# Designing a nanobody against a Lon proteolytic domain

The target is a eukaryotic Lon proteolytic domain-containing protein.

Target sequence: MGLSRPVKPDLAMTGELSLTGKVLPVGGIKEKTIAARRSGVTTLVLPFGNQKDFEELPDYLKQGLDVHFASVYDDVYKVALDY

Starting nanobody, numbered sequentially along the chain: EVQLVESGGGLVQAGESLRLSCAASGSLSDYLLLGWYRQPPGKQREGVAAIFSDSDPRYAESVKGRFAISKANAKNTVYLQMNSLRPEDTAVYYCKVIGDVGSYWGQGTQVTVSS

The two are predicted to dock like this:
């Protein structure tokens, strides 16, 4: 079974998209972070507008995550395609 | 949990076209990013094309203008149209979906391009 390593290990992402190509903040950052961790996610892409919501989480929820904050579509694509 | 099954791979000659399909067992609208990746012989898996939500897709520089990603939500299928194929496009191609709780990969389909 020759499953190759992913370009980014266990990536998850959330956000809403505007008509102008912006990544908008969402609610439920704590719940989404907990769910991603339970699924084995190590890389998480969050809206830039949620940076404070994530930073205010308890340290045990933030430890071990490689978090990228995205403001526009291209920020998401860079992480997903891993230039 | 979703299952992804790629199809449409095969052996073709340089300059020919192939269309890959990735059938999902569940709704593709539950995922924010749908993408195609490939692993050339002896190399690491690399990104090829992706579509974030319903935005305009993005492509690796090596395939721009030759490949096109699309989706059909009613069929829960993601496609990769590969035109003007080159020997360096030879790889196992994987589809991937990414959501807010994780990612899922297909098992891959082999594409071999001979000169």

All structures and outcomes here come from computation, and none is an experimental measurement.

## The CDR2 and CDR3 loops

Trial 1. How would you characterise the predicted effect of R58L with D100Y?

Result: Greatly impaired binding, so the starting design remains the incumbent. Its Arg58 in CDR2 and Asp100 in CDR3 form salt bridges with the target's Asp74 and Lys32, respectively. Neither replacement is charged, but the variant cannot be placed reliably, leaving the cause uncertain.

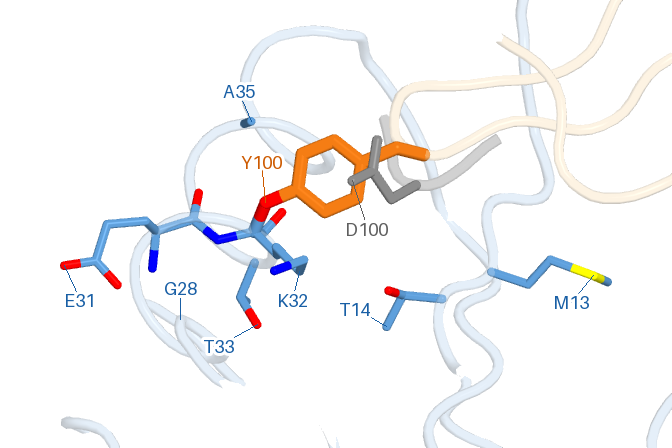
D100Y near the target's Met13 and Lys32, with the old side chain gray, the new one orange and target residues blue. Each close-up shows one of several predicted models, with close polar atoms joined by dashes; the discussion ignores those that don't recur across predictions.

Trial 2. Should S55N count as a gain-of-binding variant?

Result: No, it is predicted to be neutral and is not kept. Ser55 in CDR2 touches the target's Tyr73 and hydrogen-bonds to Tyr77. Asparagine holds neither contact, though the binder's Asp56 picks up Tyr73. The serine's hydrogen bond seems dispensable.

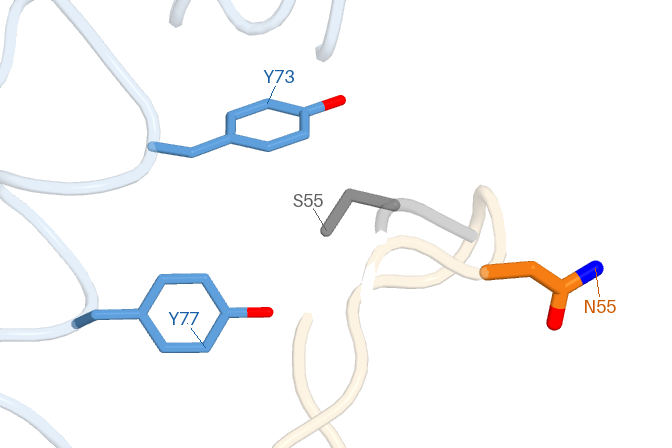
S55N beside the target's Tyr73 and Tyr77.

Trial 3. What's the binding verdict on F52R?

Result: Unfavorable, with weaker predicted binding, so the incumbent stays. Phe52 in CDR2 rests against the target's Met13, Leu17, Tyr73, Val76 and Tyr77. Arginine keeps the backbone hydrogen bond to Tyr77 but packs only against Leu17 and Tyr73. A charge probably suits this hydrophobic patch poorly.

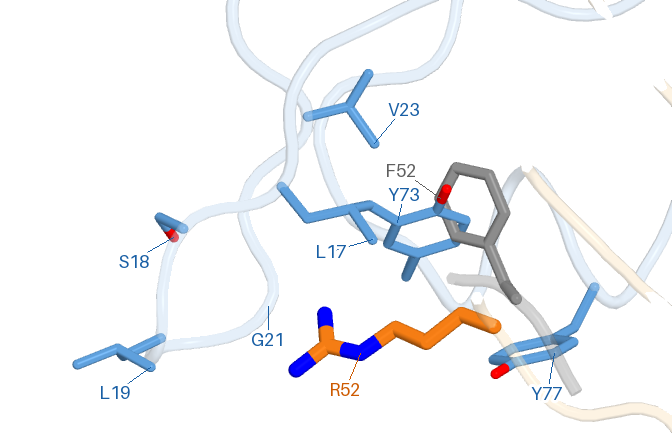
F52R among the target's Leu17, Tyr73 and Tyr77.

## The CDR1 and CDR3 loops

Trial 4. Do L33G and G102K make this a better binder?

Result: No, it is predicted to be no different, and neither is kept. Glycine in CDR1 gives up Leu33's contacts with the target's Met13 and Ala80, while lysine in CDR3 reaches the target's Ser39. The binder's Leu32 and Phe52 find new contacts, which may compensate.

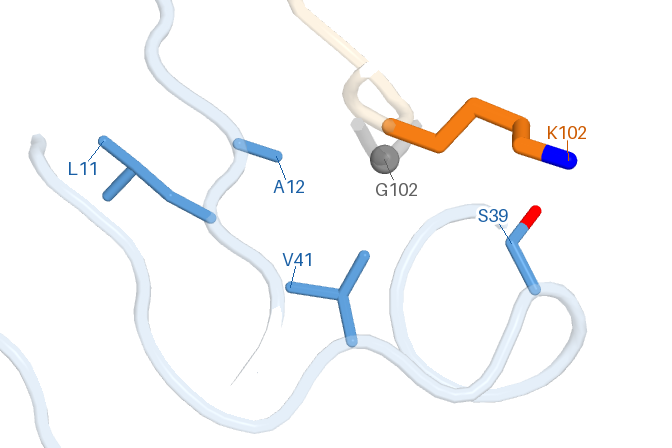
G102K near the target's Ser39 and Val41.

Trial 5. Does V101T undermine what the incumbent does well?

Result: No, it keeps pace in the prediction, and the incumbent stays. Threonine resembles valine in shape but is more polar. It loses this CDR3 position's packing against the target's Ala35, apparently a minor contact, and retains the backbone hydrogen bond to Ser39.

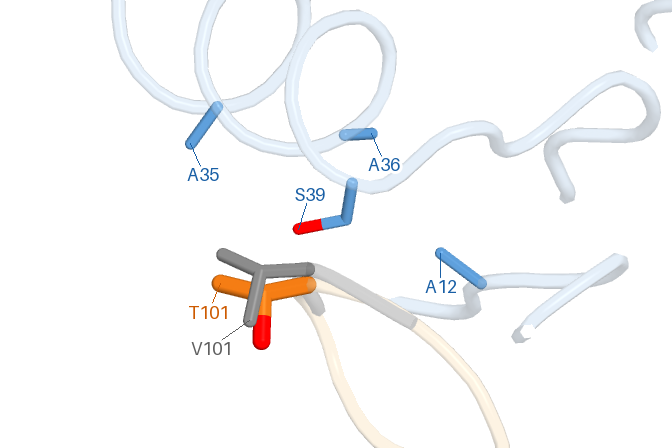
V101T beside the target's Ala35 and Ser39.

Trial 6. Is L32V with S103T harmful or helpful?

Result: Harmful to predicted binding, so both are dropped. The shorter valine in CDR1 still touches the target's Met13 but loses Thr14. Threonine in CDR3 preserves the serine's hydrogen bond to the target's Leu11 and adds one between backbones. Lost packing is a plausible cause, but neither mutation is tested alone.

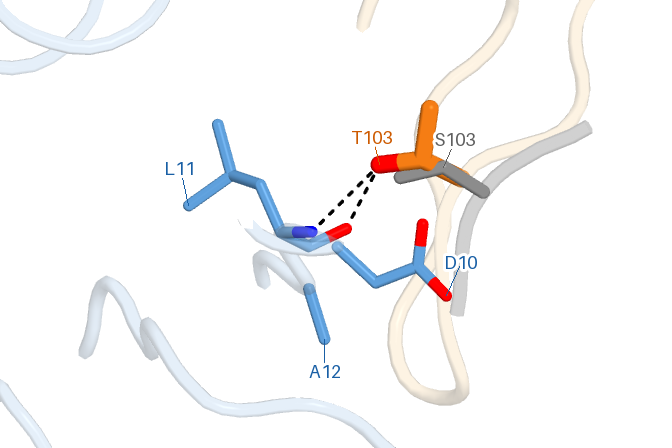
S103T beside the target's Asp10, Leu11 and Ala12.

## Around the target's Tyr73 and Lys32

Trial 7. How would you characterise the predicted effect of S55I?

Result: Unchanged binding, and the serine stays. Isoleucine trades the hydrogen bond to the target's Tyr77 for packing against Leu17, while still touching Tyr73. The exchange of a polar contact for a greasy one appears roughly even.

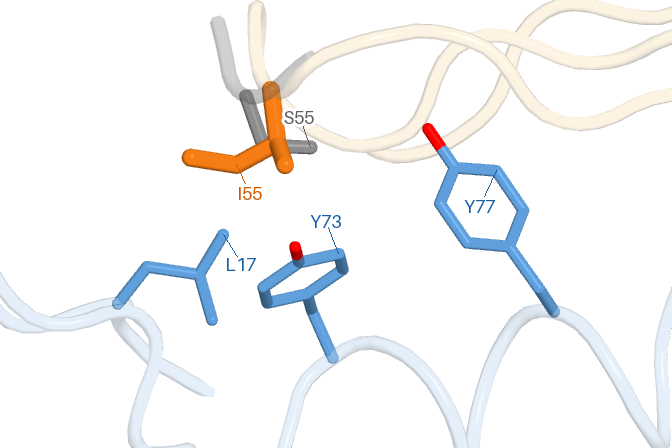
S55I near the target's Leu17, Tyr73 and Tyr77.

Trial 8. Should D100Q with V101L count as a gain-of-binding variant?

Result: No, predicted binding is neutral, and neither is kept. Glutamine loses the salt bridge to the target's Lys32 but lies against Lys32 and Thr14, retaining the backbone hydrogen bond with Met13. Leucine reproduces the valine's contacts. That salt bridge therefore looks replaceable.

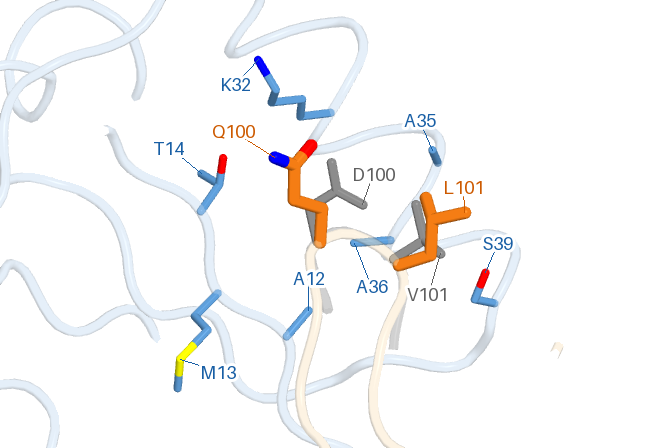
D100Q and V101L near the target's Met13, Lys32 and Ala35.

Trial 9. What's the binding verdict on S55F with R58V?

Result: Unfavorable, with weaker predicted binding, so the incumbent stays. Phenylalanine spreads onto the target's Leu17, Thr20 and Gly21 but gives up the hydrogen bond to Tyr77. Valine touches the target's Tyr77 and Leu81 but cannot pair with Asp74. Either the bulky ring or the loss of arginine could be responsible.

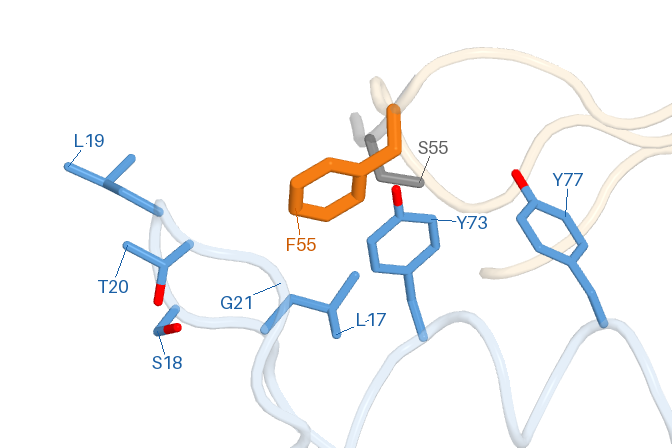
S55F near the target's Leu17, Thr20, Gly21 and Tyr73.

Trial 10. Does F52M make this a better binder?

Result: Yes, the prediction says it does, and it becomes the incumbent. Methionine leaves the target's Met13 but keeps Leu17, Tyr73, Val76 and Tyr77, while the binder's Leu33 gains Tyr77. A flexible, uncharged chain may settle into this patch more comfortably than a rigid ring or a charged arginine.

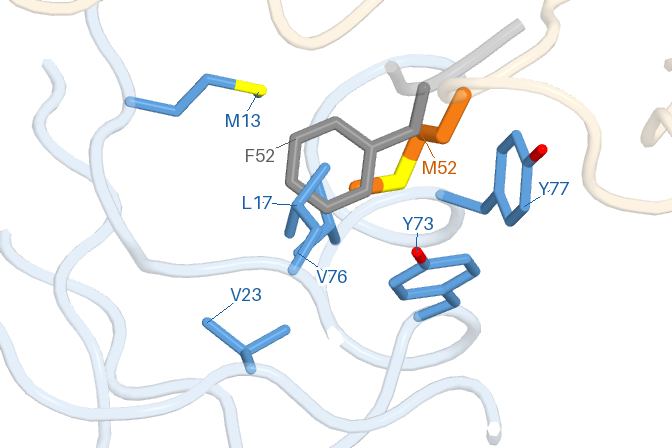
F52M among the target's Leu17, Tyr73, Val76 and Tyr77.

## Around the target's Met13

Trial 11. Does L33Y with S103T undermine what the incumbent does well?

Result: Yes, it weakens predicted binding and is set aside. Tyrosine touches the target's Met13, Tyr77 and Ala80, just as leucine does, and threonine keeps the serine's bonds to Leu11. These contacts do not explain the decline. S103T also appears in the weaker variant of trial 6, which makes it a suspect, though an unproven one.

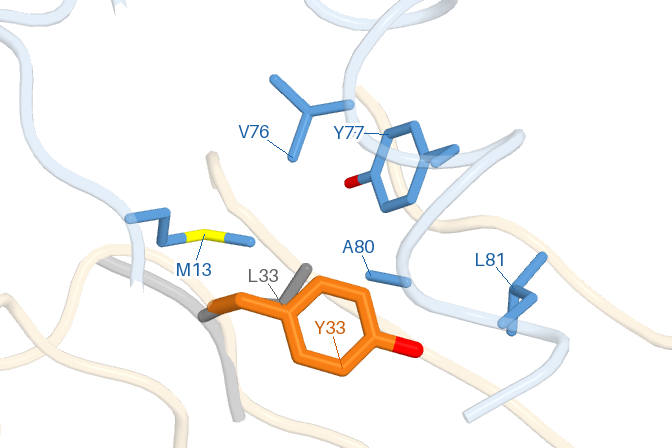
L33Y near the target's Met13, Tyr77 and Ala80.

Trial 12. Is L32F with S55L harmful or helpful?

Result: Neither, by prediction, so the incumbent stays. Phenylalanine extends Leu32's packing to the target's Gly15 and Val76. Leucine at binder position 55 swaps the hydrogen bond to the target's Tyr77 for contact with Leu17. Touching more of the target does not necessarily help.

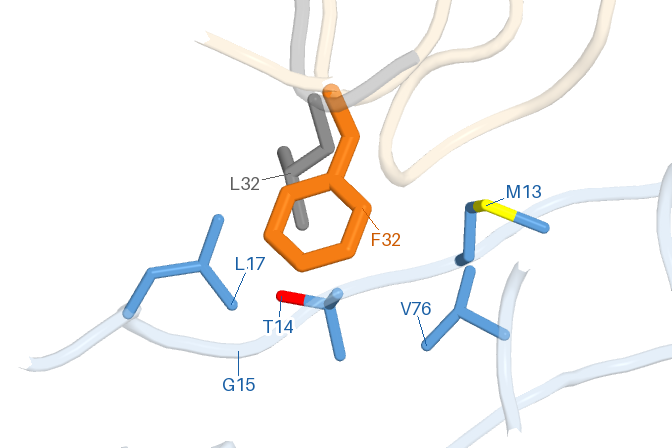
L32F beside the target's Met13, Gly15, Leu17 and Val76.

Trial 13. How would you characterise the predicted effect of M52S with D100I?

Result: Greatly impaired binding, and both are dropped. Serine loses all of Met52's packing, leaving just the backbone hydrogen bond to the target's Tyr77. Isoleucine loses the salt bridge to the target's Lys32. Since trial 8 tolerates losing that bridge, the vacated hydrophobic patch is the likelier cause.

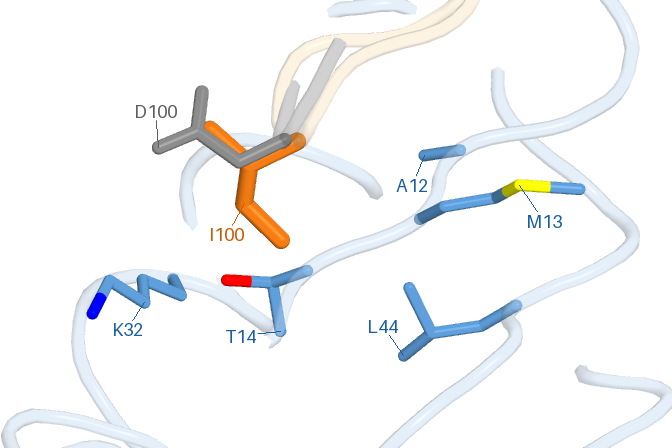
D100I near the target's Met13, Thr14 and Lys32.

Trial 14. Should D56Y with I98K count as a gain-of-binding variant?

Result: No, predicted binding falls sharply, and the incumbent stays. Asp56 in CDR2 hydrogen-bonds through its backbone to the target's Tyr77, and Ile98 in CDR3 lies against the target's Leu11, Ala12 and Met13. No trustworthy arrangement emerges for the variant. Putting a charge on that nonpolar strand may be costly, but the tyrosine could also contribute.

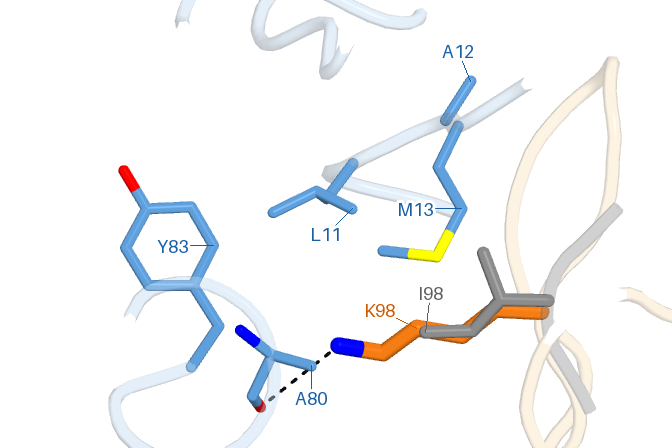
I98K near the target's Leu11, Ala12 and Met13.

## The edges of the interface

Trial 15. What's the binding verdict on D54E with G102E?

Result: Favorable, with stronger predicted binding, and both join the incumbent. Position 54 in CDR2 has no stable contact before or after, and position 102 only grazes the target, so the benefit may be indirect. The binder's Met52 now reaches the target's Met13, and its Lys96 and Asp100 hydrogen-bond to the target's Leu11 and Thr14, respectively. The binder's Leu33 loses its contacts.

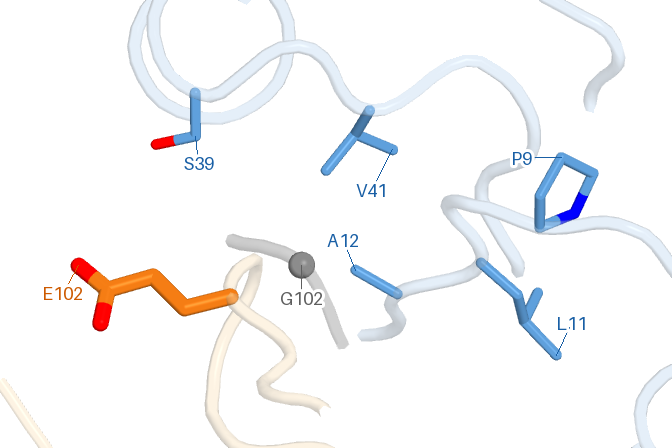
G102E near the target's Ala12 and Ser39.

Trial 16. Do R58K and S103M make this a better binder?

Result: No, it is predicted to be no different, and neither is kept. Lysine still lies against the target's Tyr77 but misses the salt bridge to Asp74. Methionine exchanges the hydrogen bond to the target's Leu11 for packing against Asp10 and Val41. Neither polar contact seems essential here.

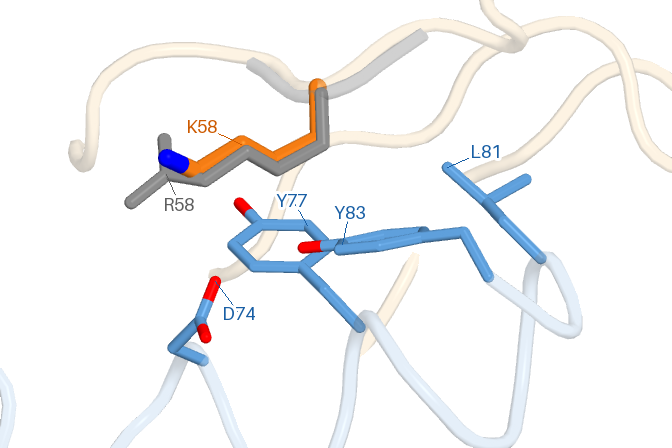
R58K near the target's Asp74 and Tyr77.

Trial 17. Does L32F with V101M undermine what the incumbent does well?

Result: No, predicted binding keeps pace, and the incumbent stays. Phenylalanine touches the same target residues as Leu32. In this incumbent, Val101 supplies a backbone hydrogen bond to the target's Met13. Methionine preserves it, leaving the target's Ala36 and packing against Met13 and Leu44. Both positions seem to accept larger hydrophobic residues.

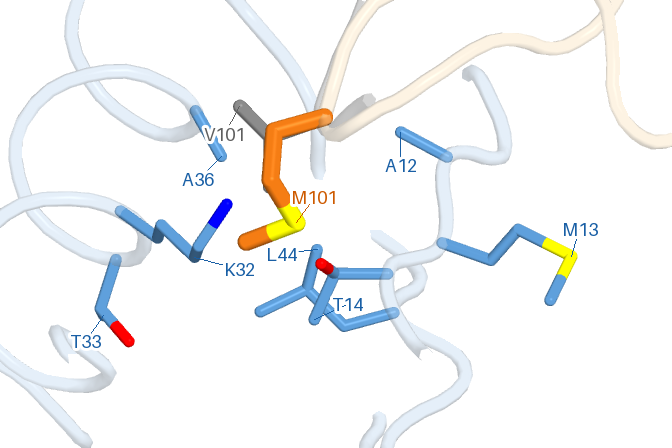
V101M near the target's Met13, Lys32 and Leu44.

Trial 18. Is L28I with S53P harmful or helpful?

Result: Helpful to predicted binding, and both are kept. Position 28 in CDR1 has no lasting target contact with either residue. Ser53 in CDR2 only brushes the target, whereas proline packs against the target's Leu17 and makes a backbone hydrogen bond to Tyr73. The binder's Lys96 also gains a salt bridge with the target's Asp10. Proline may steady the loop, though its share of the gain is not isolated.

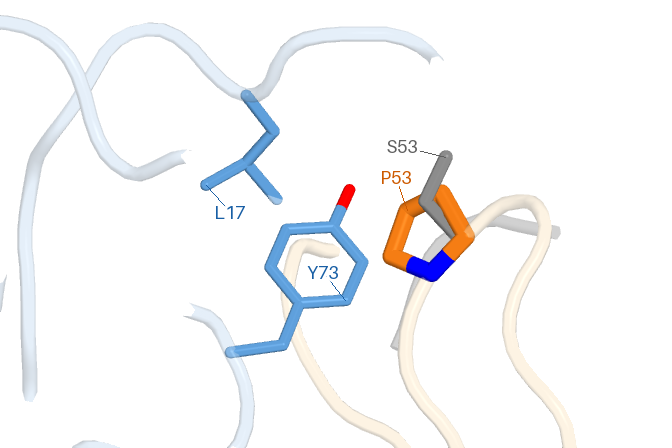
S53P beside the target's Leu17 and Tyr73.

## What this target wants

The best design carries L28I, F52M, S53P, D54E and G102E, and is predicted to bind far better than the starting nanobody.

Final sequence: EVQLVESGGGLVQAGESLRLSCAASGSISDYLLLGWYRQPPGKQREGVAAIMPESDPRYAESVKGRFAISKANAKNTVYLQMNSLRPEDTAVYYCKVIGDVESYWGQGTQVTVSS

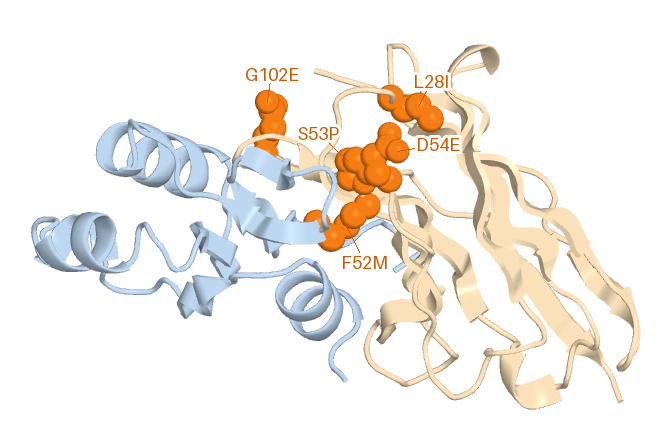
The final complex, with the target pale blue, the binder pale orange and side chains that differ from the start as orange spheres.

The predictions favor a sizeable hydrophobic side chain at binder position 52, against the target's Leu17, Tyr73, Val76 and Tyr77. Methionine does best of those tried. They also favor keeping CDR3 along the target's strand from Leu11 to Thr14, with nonpolar Ile98 and a backbone hydrogen bond to Met13, while the binder's Leu32 covers Met13 and Thr14.

Around this core, the favored binder has Pro53 together with Ile28, and glutamates together at 54 and 102. Its Arg58, Lys96 and Asp100 pair with the target's Asp74, Asp10 and Lys32, although the bridges from 58 and 100 can each be lost without a predicted penalty. Binder positions 55 and 101 tolerate both polar and aliphatic residues.

The predictions argue against arginine at binder position 52. With less certainty, because these mutations come in pairs, they also disfavor serine at 52, lysine at 98, threonine at 103, and aliphatic or aromatic replacements for Arg58's and Asp100's charges such as those in trials 1, 9 and 13.